# Editing a helical minibinder against a beta-lactamase hydrolase-family protein

An arginine near the N terminus marks the binding site on this target, a beta-lactamase hydrolase-family protein from Alphaproteobacteria. Its charge borders a largely nonpolar surface, against which an 83-residue minibinder lays two helices. All structures and binding outcomes here are computed, not measured.

Target sequence: MKRLNDDLTVSPQMPIEALDHIAQAGFKTIICNRPDNEDPGQPPFSAVKARAEELGLTAVFQPVMSGNVQDGDADAFAKALNESPKPVFAYCRTGTRCAILWSLANAGKMPVEDIVKTAADAGYDMSGLAPRIAARS

Starting binder: GRRRLSARERERLFVRAFRRYQRRFARRARRSGRPPSPRDARDLIVAAIFRARREYERIARFIEDNGYDYDEFADAYFDDDDD

Predicted structure:
Amino acid sequence: MKRLNDDLTVSPQMPIEALDHIAQAGFKTIICNRPDNEDPGQPPFSAVKARAEELGLTAVFQPVMSGNVQDGDADAFAKALNESPKPVFAYCRTGTRCAILWSLANAGKMPVEDIVKTAADAGYDMSGLAPRIAARS
Amino acid sequence: GRRRLSARERERLFVRAFRRYQRRFARRARRSGRPPSPRDARDLIVAAIFRARREYERIARFIEDNGYDYDEFADAYFDDDDD
């Protein structure tokens, strides 16, 4: 697992304690794409936000239902990426929804092959999303 | 039926797994004498989260499937966690 690019890292869910390390590594913004109450033991976004803000991070809540990433969600994600202090740490359960959002946000801005390759290098297989990325281009 | 781990027990297990990978990375950095670049430091955090998530889920399943006592198993499993 590694960053998508210099401005964005996507990740699985992390424990609250990881936010200390995330801040120390120079991340400036946390984006949560995970709705509350998906799994037992999941930290609620309110706890993530509270700790993130104590550490001087911006915290953004853009929950997206698993298996239901819509084009409007990708538009909102692109806007948050543009407007938030960088670099950004985005998370959901596995990171996959974050990678889908990023891929759709870049439709028409990068060749589809480059989007899929970039996601694959970060550890996310977006090859099945390629037709949807192309249609949005 | 088997006792399921509580939400608190799962959270504690995840934190312990995350600390394990963070300590491994910290020990490596100290031995190298050269801190990682900012980009590499950020990549190491997401790598640690990914590994810790997979490990804690596997351990949680193992405890539940075998009916082990959580405290006893987790303490033995993470026995060398402190630096």

Binder helix 1 runs past target Pro15, Glu17 and His21. Helix 2 reaches from target Arg3 across Thr9 and Ser11 to Pro12 and Phe89. Each trial edits the baseline, meaning the best design so far.

## Trial 1: p.Ala7Leu/p.Phe14Thr/p.Arg39Asp/p.Val46Lys

When these edits enter the starting design, predicted binding declines sharply. In the baseline, binder Ala7 grazes target Pro40, Phe14 covers target Gln13 to Pro15, Arg39 pairs with target Asp6, and Val46 nestles against target Thr9 and Ser11. The variant cannot be placed reliably. Binder Asp39 might repel target Asp6, and Lys46 might be costly to bury, but neither is tested alone.

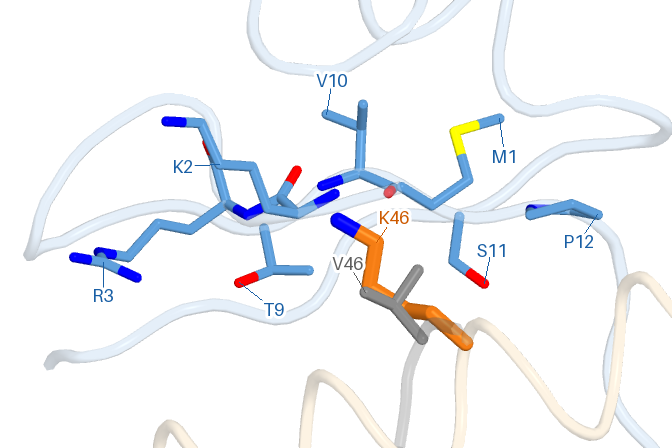
Binder p.Val46Lys, overlaid on the earlier pose, with the old side chain gray, the new one orange and target residues, including Lys2, Thr9 and Ser11, blue. Only one of the repeated predictions is pictured each time, with dashes for its possible hydrogen bonds; the discussion ignores those that don't recur across predictions.

## Trial 2: p.Val46Ala

In predicted binding, the p.Val46Ala variant is impaired. The valine on helix 2 contacts target Met1, Lys2, Thr9 and Ser11, whereas alanine only brushes Thr9. Binder Asp43 also loses its hydrogen bond to the target Arg3 backbone. Removing two methyl groups probably leaves this spot underfilled.

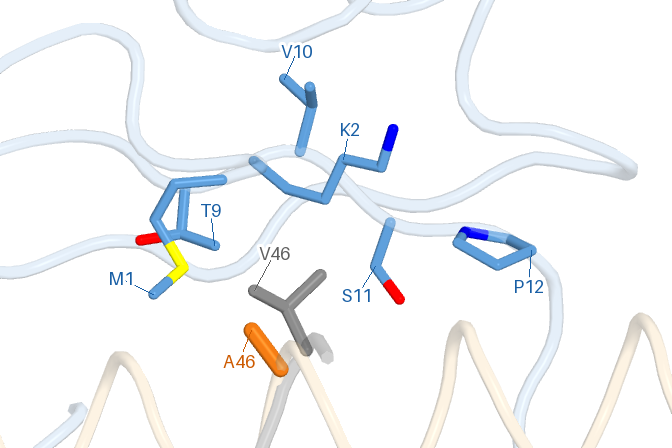
Binder p.Val46Ala beside target Met1, Lys2, Thr9 and Ser11.

## Trial 3: p.Ala41Lys

The p.Ala41Lys edit is expected to leave the binder about as able to bind as before. Alanine at this helix 2 position has no persistent target contact, and lysine just reaches target Ala25. The added charge finds no partner, and the edit is not kept.

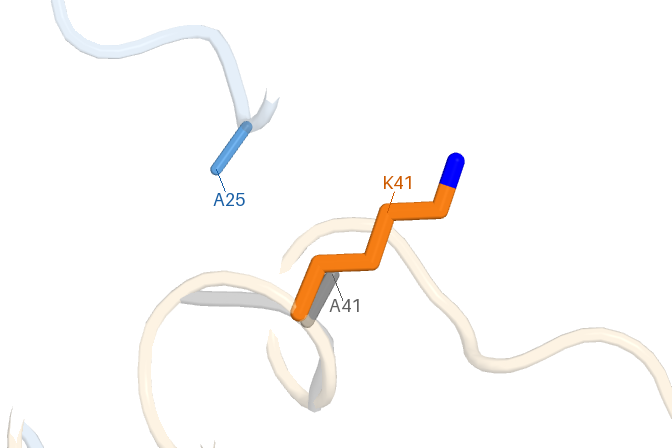
Binder p.Ala41Lys near target Ala25.

## Trial 4: p.Ile49Lys

The p.Ile49Lys edit is worth a look because it severely impairs modelled binding. The isoleucine on helix 2 sits among target Pro12, Met14 and Phe89; with lysine, no dependable pose emerges. A charged group pays heavily for leaving water, and these nonpolar neighbours probably offer nothing in return.

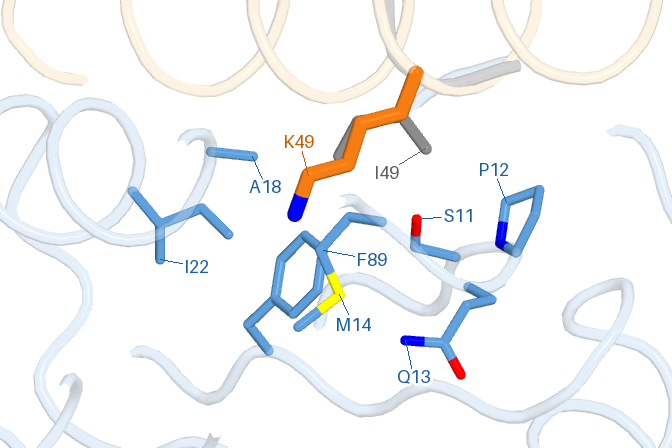
Binder p.Ile49Lys, overlaid on the earlier pose, among target Pro12, Met14 and Phe89.

## Trial 5: p.Phe14Tyr/p.Val15Arg/p.Arg42Ile/p.Arg53Met

The binder bearing these edits is predicted to engage the target about as tightly as the baseline does. The pose shifts. On helix 1, Tyr14 gives up target Gln13 and Met14 but hydrogen bonds to His21, while Arg15 turns a glancing contact with target Glu17 into a salt bridge. On helix 2, Ile42 trades target Ala25, Phe27 and Pro87 for Arg3, and Met53 loses the hydrogen bond to the target Arg93 backbone. Gains and losses may cancel, and the baseline stays.

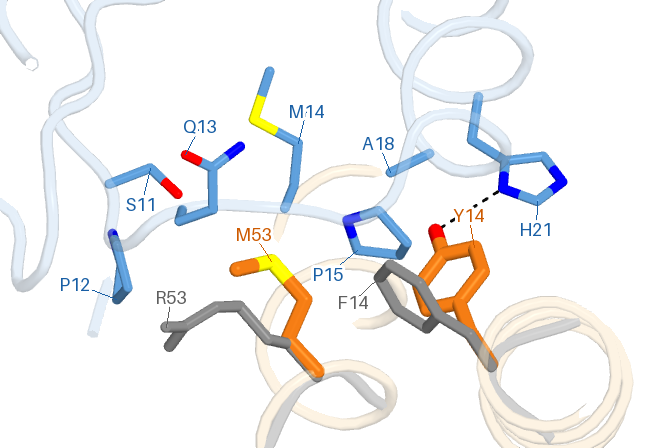
Binder p.Phe14Tyr/p.Arg53Met near target Pro12, Met14 and His21, with the old binder overlaid on the new pose.

## Trial 6: p.Arg10His

Judged against the baseline, the p.Arg10His variant's predicted hold on the target is firmer. Both side chains reach from helix 1 to target Pro40, so the contacts do not explain the gain. A compact ring may simply sit well against proline. This variant becomes the baseline.

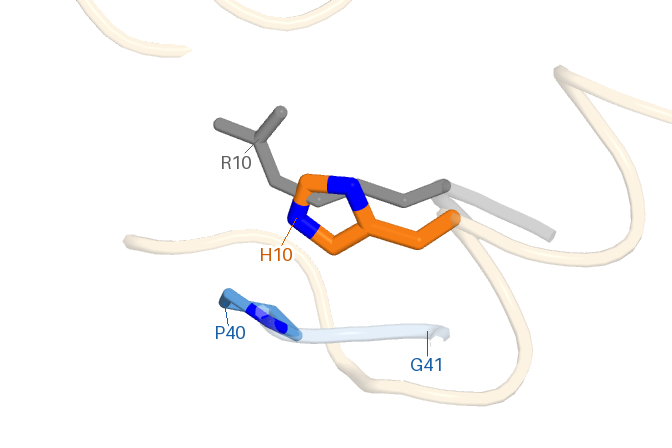
Binder p.Arg10His beside target Pro40 and Gly41.

## Trial 7: p.His10Phe

When p.His10Phe is introduced, computed binding falls steeply. Phenylalanine leaves target Pro40 for Met14 and Pro15, while binder Phe14 and Phe18 lose contacts along that same target loop. A ring alone is evidently insufficient: the larger, more hydrophobic one may compete with its neighbours and unsettle helix 1. Binder His10 stays.

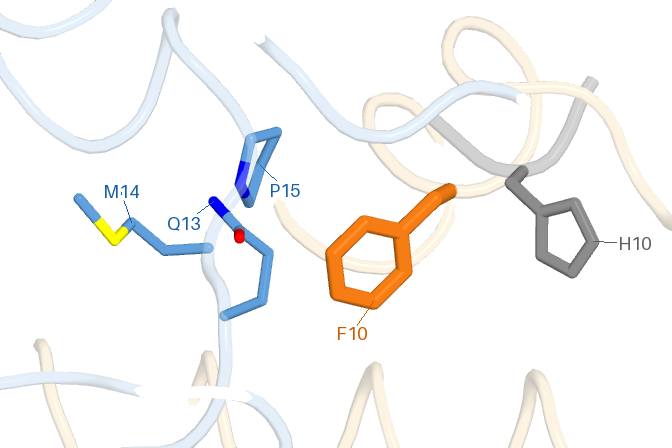
Binder p.His10Phe near target Gln13, Met14 and Pro15, with the old binder overlaid on the new pose.

## Trial 8: p.Phe14Trp/p.Phe18Tyr/p.Arg42Gly/p.Ile45Gln

This variant's modelled binding is impaired. Binder Trp14 keeps the old contacts and adds target Pro43, while Tyr18 exchanges target His21 for Glu17. Binder Gly42 largely vacates target Ala25 and Phe27, and Gln45 loses target Ile22. Thinner packing and glycine's poor helix propensity are plausible causes, though the edits cannot be separated.

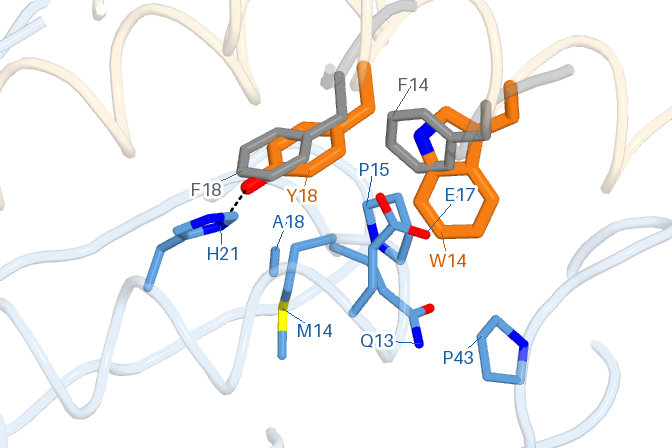
Binder p.Phe14Trp/p.Phe18Tyr with target Pro15, Glu17, His21 and Pro43.

## Trial 9: p.Asp43Ile/p.Ile45Val/p.Phe50Glu/p.Tyr56Phe

These helix 2 edits are expected to leave the binder less able to bind. Binder Ile43 touches target Met1 but forfeits aspartate's salt bridge and hydrogen bond to target Arg3. Binder Glu50 swaps packing against target Met1, Pro12 and Tyr124 for a salt bridge to Lys2, perhaps a poor exchange. Binder Val45 keeps the same partners, and position 56 loses a marginal contact with target Pro40.

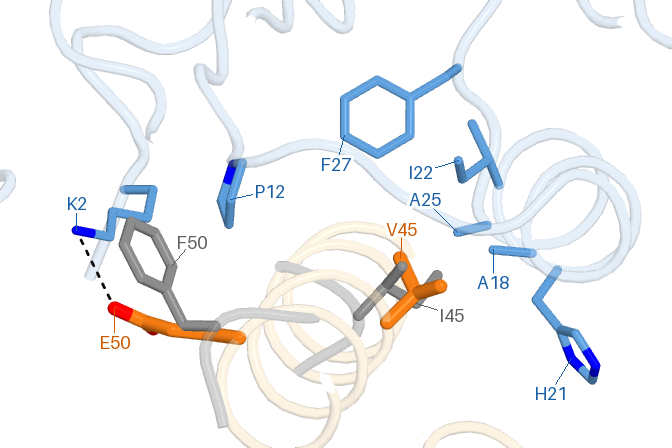
Binder p.Ile45Val/p.Phe50Glu with target Lys2, Pro12, His21 and Ile22.

## Trial 10: p.Asp43Ser/p.Ile45His/p.Ala47Thr/p.Glu57Gln

This combination deserves attention because it greatly weakens predicted binding. It removes the binder charges that pair Asp43 with target Arg3 and Glu57 with target Arg93. It also replaces binder Ile45, which lies against target His21 and Ile22, and Ala47, which skims target Met1. Without a trustworthy pose, the new contacts are unknown and the cause remains open.

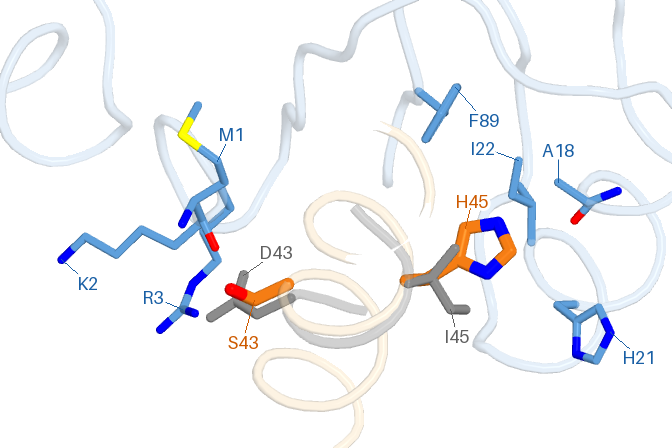
Binder p.Asp43Ser/p.Ile45His, overlaid on the earlier pose, near target Arg3, His21 and Ile22.

## Trial 11: p.Val46Tyr

The binder bearing p.Val46Tyr is predicted to engage the target far less tightly than the baseline does. Yet tyrosine keeps valine's partners, adds target Pro12 and hydrogen bonds to the target Ala122 backbone. These contacts do not account for the loss, though crowding by the bulky ring might. Touching more residues need not mean fitting better.

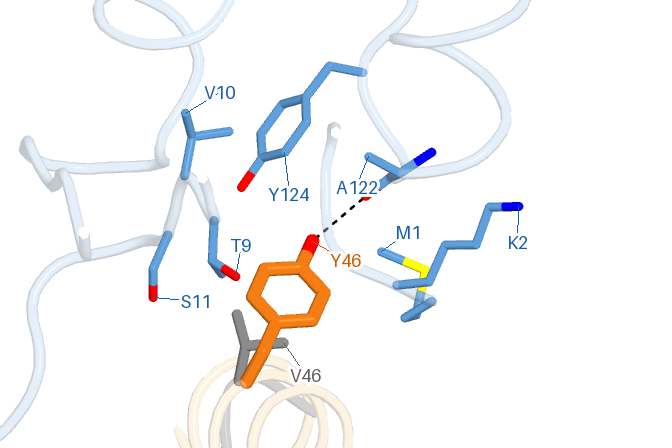
Binder p.Val46Tyr among target Met1, Thr9, Ser11 and Ala122.

## Trial 12: p.Pro38Gln

Against the baseline, the p.Pro38Gln variant's computed hold is neither clearly firmer nor looser. Early in helix 2, proline scarcely meets target Ala25, whereas glutamine rests on it and hydrogen bonds to its backbone. Such a bond may merely replace one to water. The edit is not carried forward.

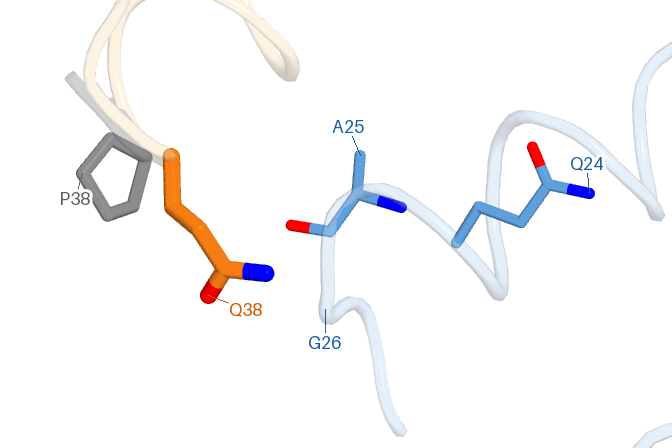
Binder p.Pro38Gln beside target Gln24, Ala25 and Gly26.

## Trial 13: p.Ile49Tyr

When p.Ile49Tyr enters the baseline, predicted binding drops drastically. Isoleucine's fit against target Pro12, Met14 and Phe89 gives way to an uncertain placement of the binder. Together with the lysine result, this suggests a pocket suited to a compact nonpolar side chain, with little tolerance for a longer one ending in a polar group.

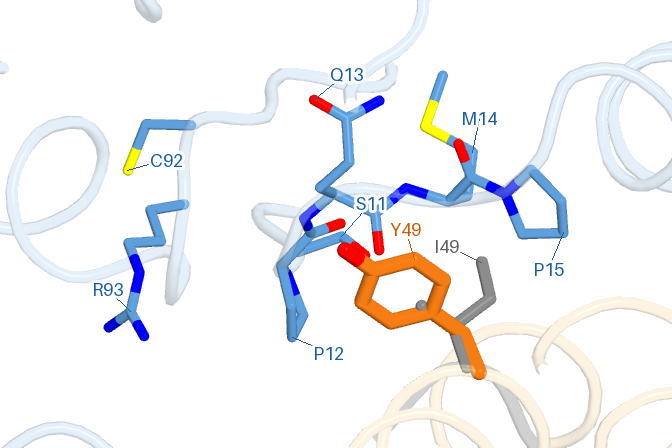
Binder p.Ile49Tyr, overlaid on the earlier pose, near target Pro12, Met14 and Arg93.

## Trial 14: p.Gln22Thr/p.Arg42Val/p.Ile45His/p.Arg53Tyr

In computed binding, this variant is badly impaired. Binder Thr22 nearly loses target His21, Val42 drops target Ala25 and Pro87, and His45 drops target Ile22. Binder Tyr53 leaves target Pro12 and hydrogen bonds to Arg93. The unedited binder residues Val46 and Ile49 also lose target Thr9 and Phe89, respectively, so the damage may spread to the central packing.

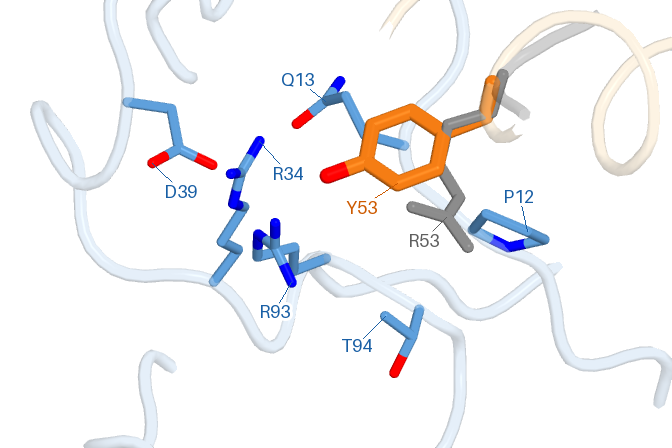
Binder p.Arg53Tyr with target Pro12, Asp39 and Arg93.

## Trial 15: p.Val46Leu

The p.Val46Leu edit is expected to leave the binder roughly as able to bind. Leucine meets target Met1, Lys2, Thr9 and Ser11, just as valine does. Set beside alanine and tyrosine, it suggests a preference for medium-sized aliphatic side chains. The baseline keeps valine.

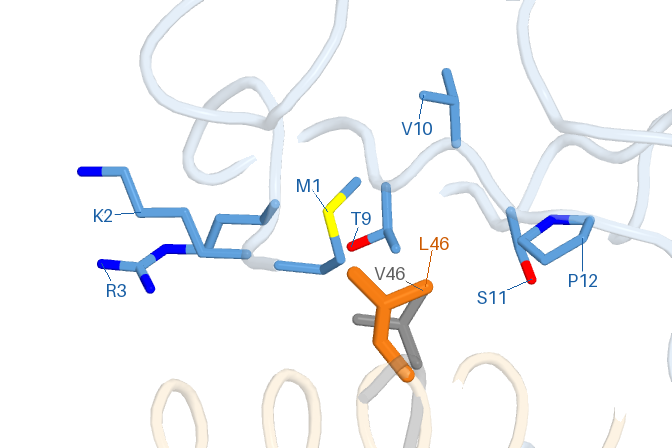
Binder p.Val46Leu against target Met1, Lys2, Thr9 and Ser11.

## Trial 16: p.Gln22Arg

The p.Gln22Arg edit is instructive because it hardly moves predicted binding. Both side chains extend from helix 1 to target His21, and arginine adds a hydrogen bond. Glutamine makes that bond too in the starting design, so arginine probably offers little that is new. It is not retained.

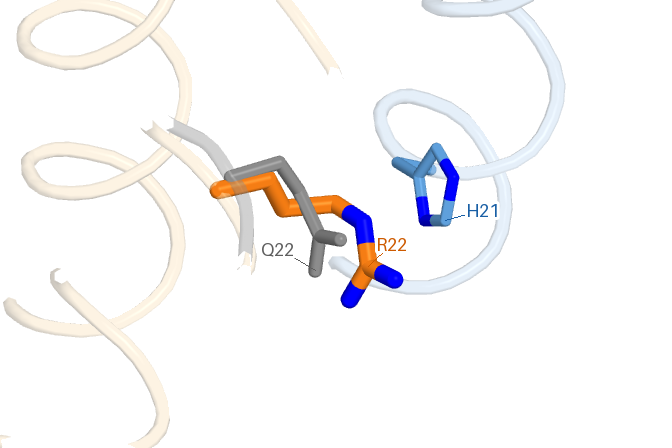
Binder p.Gln22Arg next to target His21.

## Trial 17: p.Phe14Ala/p.Arg42Gln/p.Ala47Asp/p.Arg53Gln

The binder bearing these edits is predicted to engage the target more tightly than the baseline does. Binder Gln42 retains target Ala25 and Phe27 and adds hydrogen bonds to target Arg3 and the Ala25 backbone. Binder Gln53 keeps target Pro12, adds target Gln13 and removes a positive charge near target Arg93. Binder Ala14 surrenders most of phenylalanine's packing, while position 47 still only grazes target Met1.

Better hydrogen bonding and less repulsion may explain the gain, but no single edit can take the credit. All four enter the baseline.

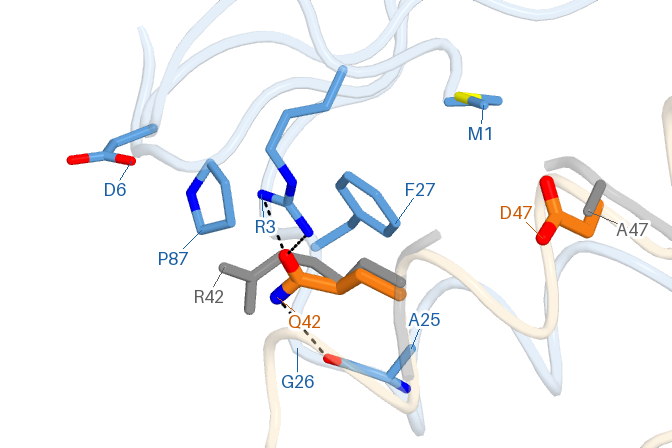
Binder p.Arg42Gln/p.Ala47Asp with target Met1, Arg3, Ala25 and Phe27.

## Trial 18: p.Gln22Leu/p.Asp47Ala/p.Phe50Ser/p.Glu57Leu

Judged against the new baseline, this variant's modelled hold is much the same. Binder Leu22 touches target His21 without the hydrogen bond, and Leu57 loses the salt bridge to target Arg93. Binder Ser50 keeps target Pro12 while exchanging Lys2 for Met1, and binder position 47 stays marginal. Either the lost bonds matter little or new ones, such as binder Glu11 to the target Ile16 backbone, compensate. The baseline stands.

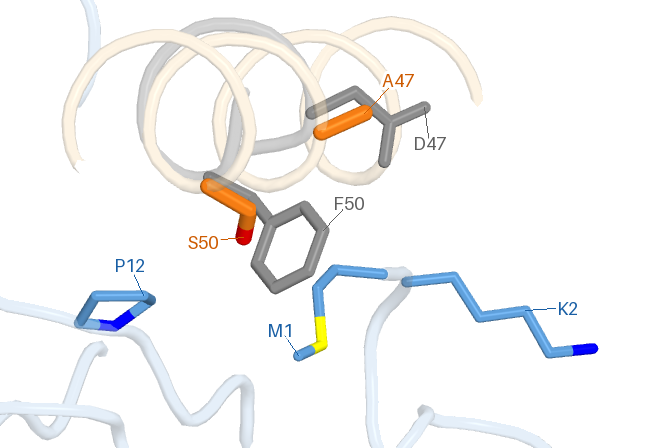
Binder p.Asp47Ala/p.Phe50Ser near target Met1, Lys2 and Pro12.

## Trial 19: p.Glu11Arg/p.Gln22Phe/p.Asp43Glu/p.Phe50Val

When these edits are introduced, predicted binding holds about steady. Binder Arg11 makes fuller contact with target Gly41, and Phe22 meets target His21 without a hydrogen bond. Binder Glu43 trades the salt bridge with target Arg3 for contact with Met1, while Val50 retains target Lys2 and Pro12. These positions seem accommodating, at least in combination. None of the edits is kept.

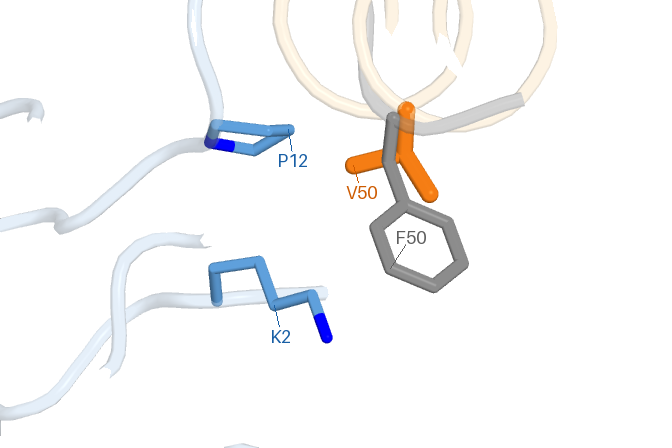
Binder p.Phe50Val beside target Lys2 and Pro12.

## The resulting design

The best design comes from trial 17 and is predicted to bind better than the start. It carries p.Arg10His/p.Phe14Ala/p.Arg42Gln/p.Ala47Asp/p.Arg53Gln, and its interface is modelled with confidence.

Final binder: GRRRLSAREHERLAVRAFRRYQRRFARRARRSGRPPSPRDAQDLIVDAIFRAQREYERIARFIEDNGYDYDEFADAYFDDDDD

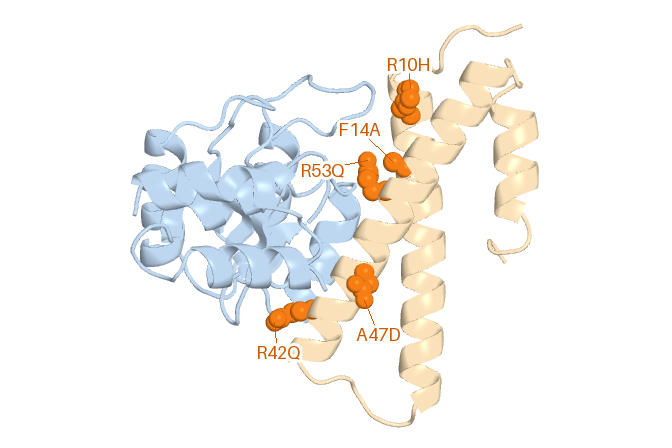
The final complex, with the target pale blue, the binder pale orange and side chains that differ from the start as orange spheres.

## What this target wants from a binder

The predictions most clearly favor two well-fitted aliphatic side chains on helix 2. Keep isoleucine at binder position 49, against target Met14, Ala18, Ile22 and Phe89, and avoid lysine or tyrosine there. Use valine or leucine at binder position 46, beside target Lys2 and Thr9, where alanine seems too small and tyrosine too large. On helix 1, histidine at position 10, facing target Pro40, is favored over arginine and strongly over phenylalanine.

Evidence from combined edits is less direct. It favors neutral glutamines at binder positions 42 and 53, near target Arg3 and Arg93. Binder Ile45, against target His21, is prudent to keep, since every variant replacing it is predicted to bind worse. Binder Phe18 and Arg19 supply packing and a salt bridge around target Glu17, and binder Arg39 and Asp43 pair with target Asp6 and Arg3, though none is tested alone.

Binder positions 14, 22, 38, 41, 47 and 50 appear to allow more freedom. Across the site, the predictions favor preserving the central nonpolar fit over collecting extra contacts.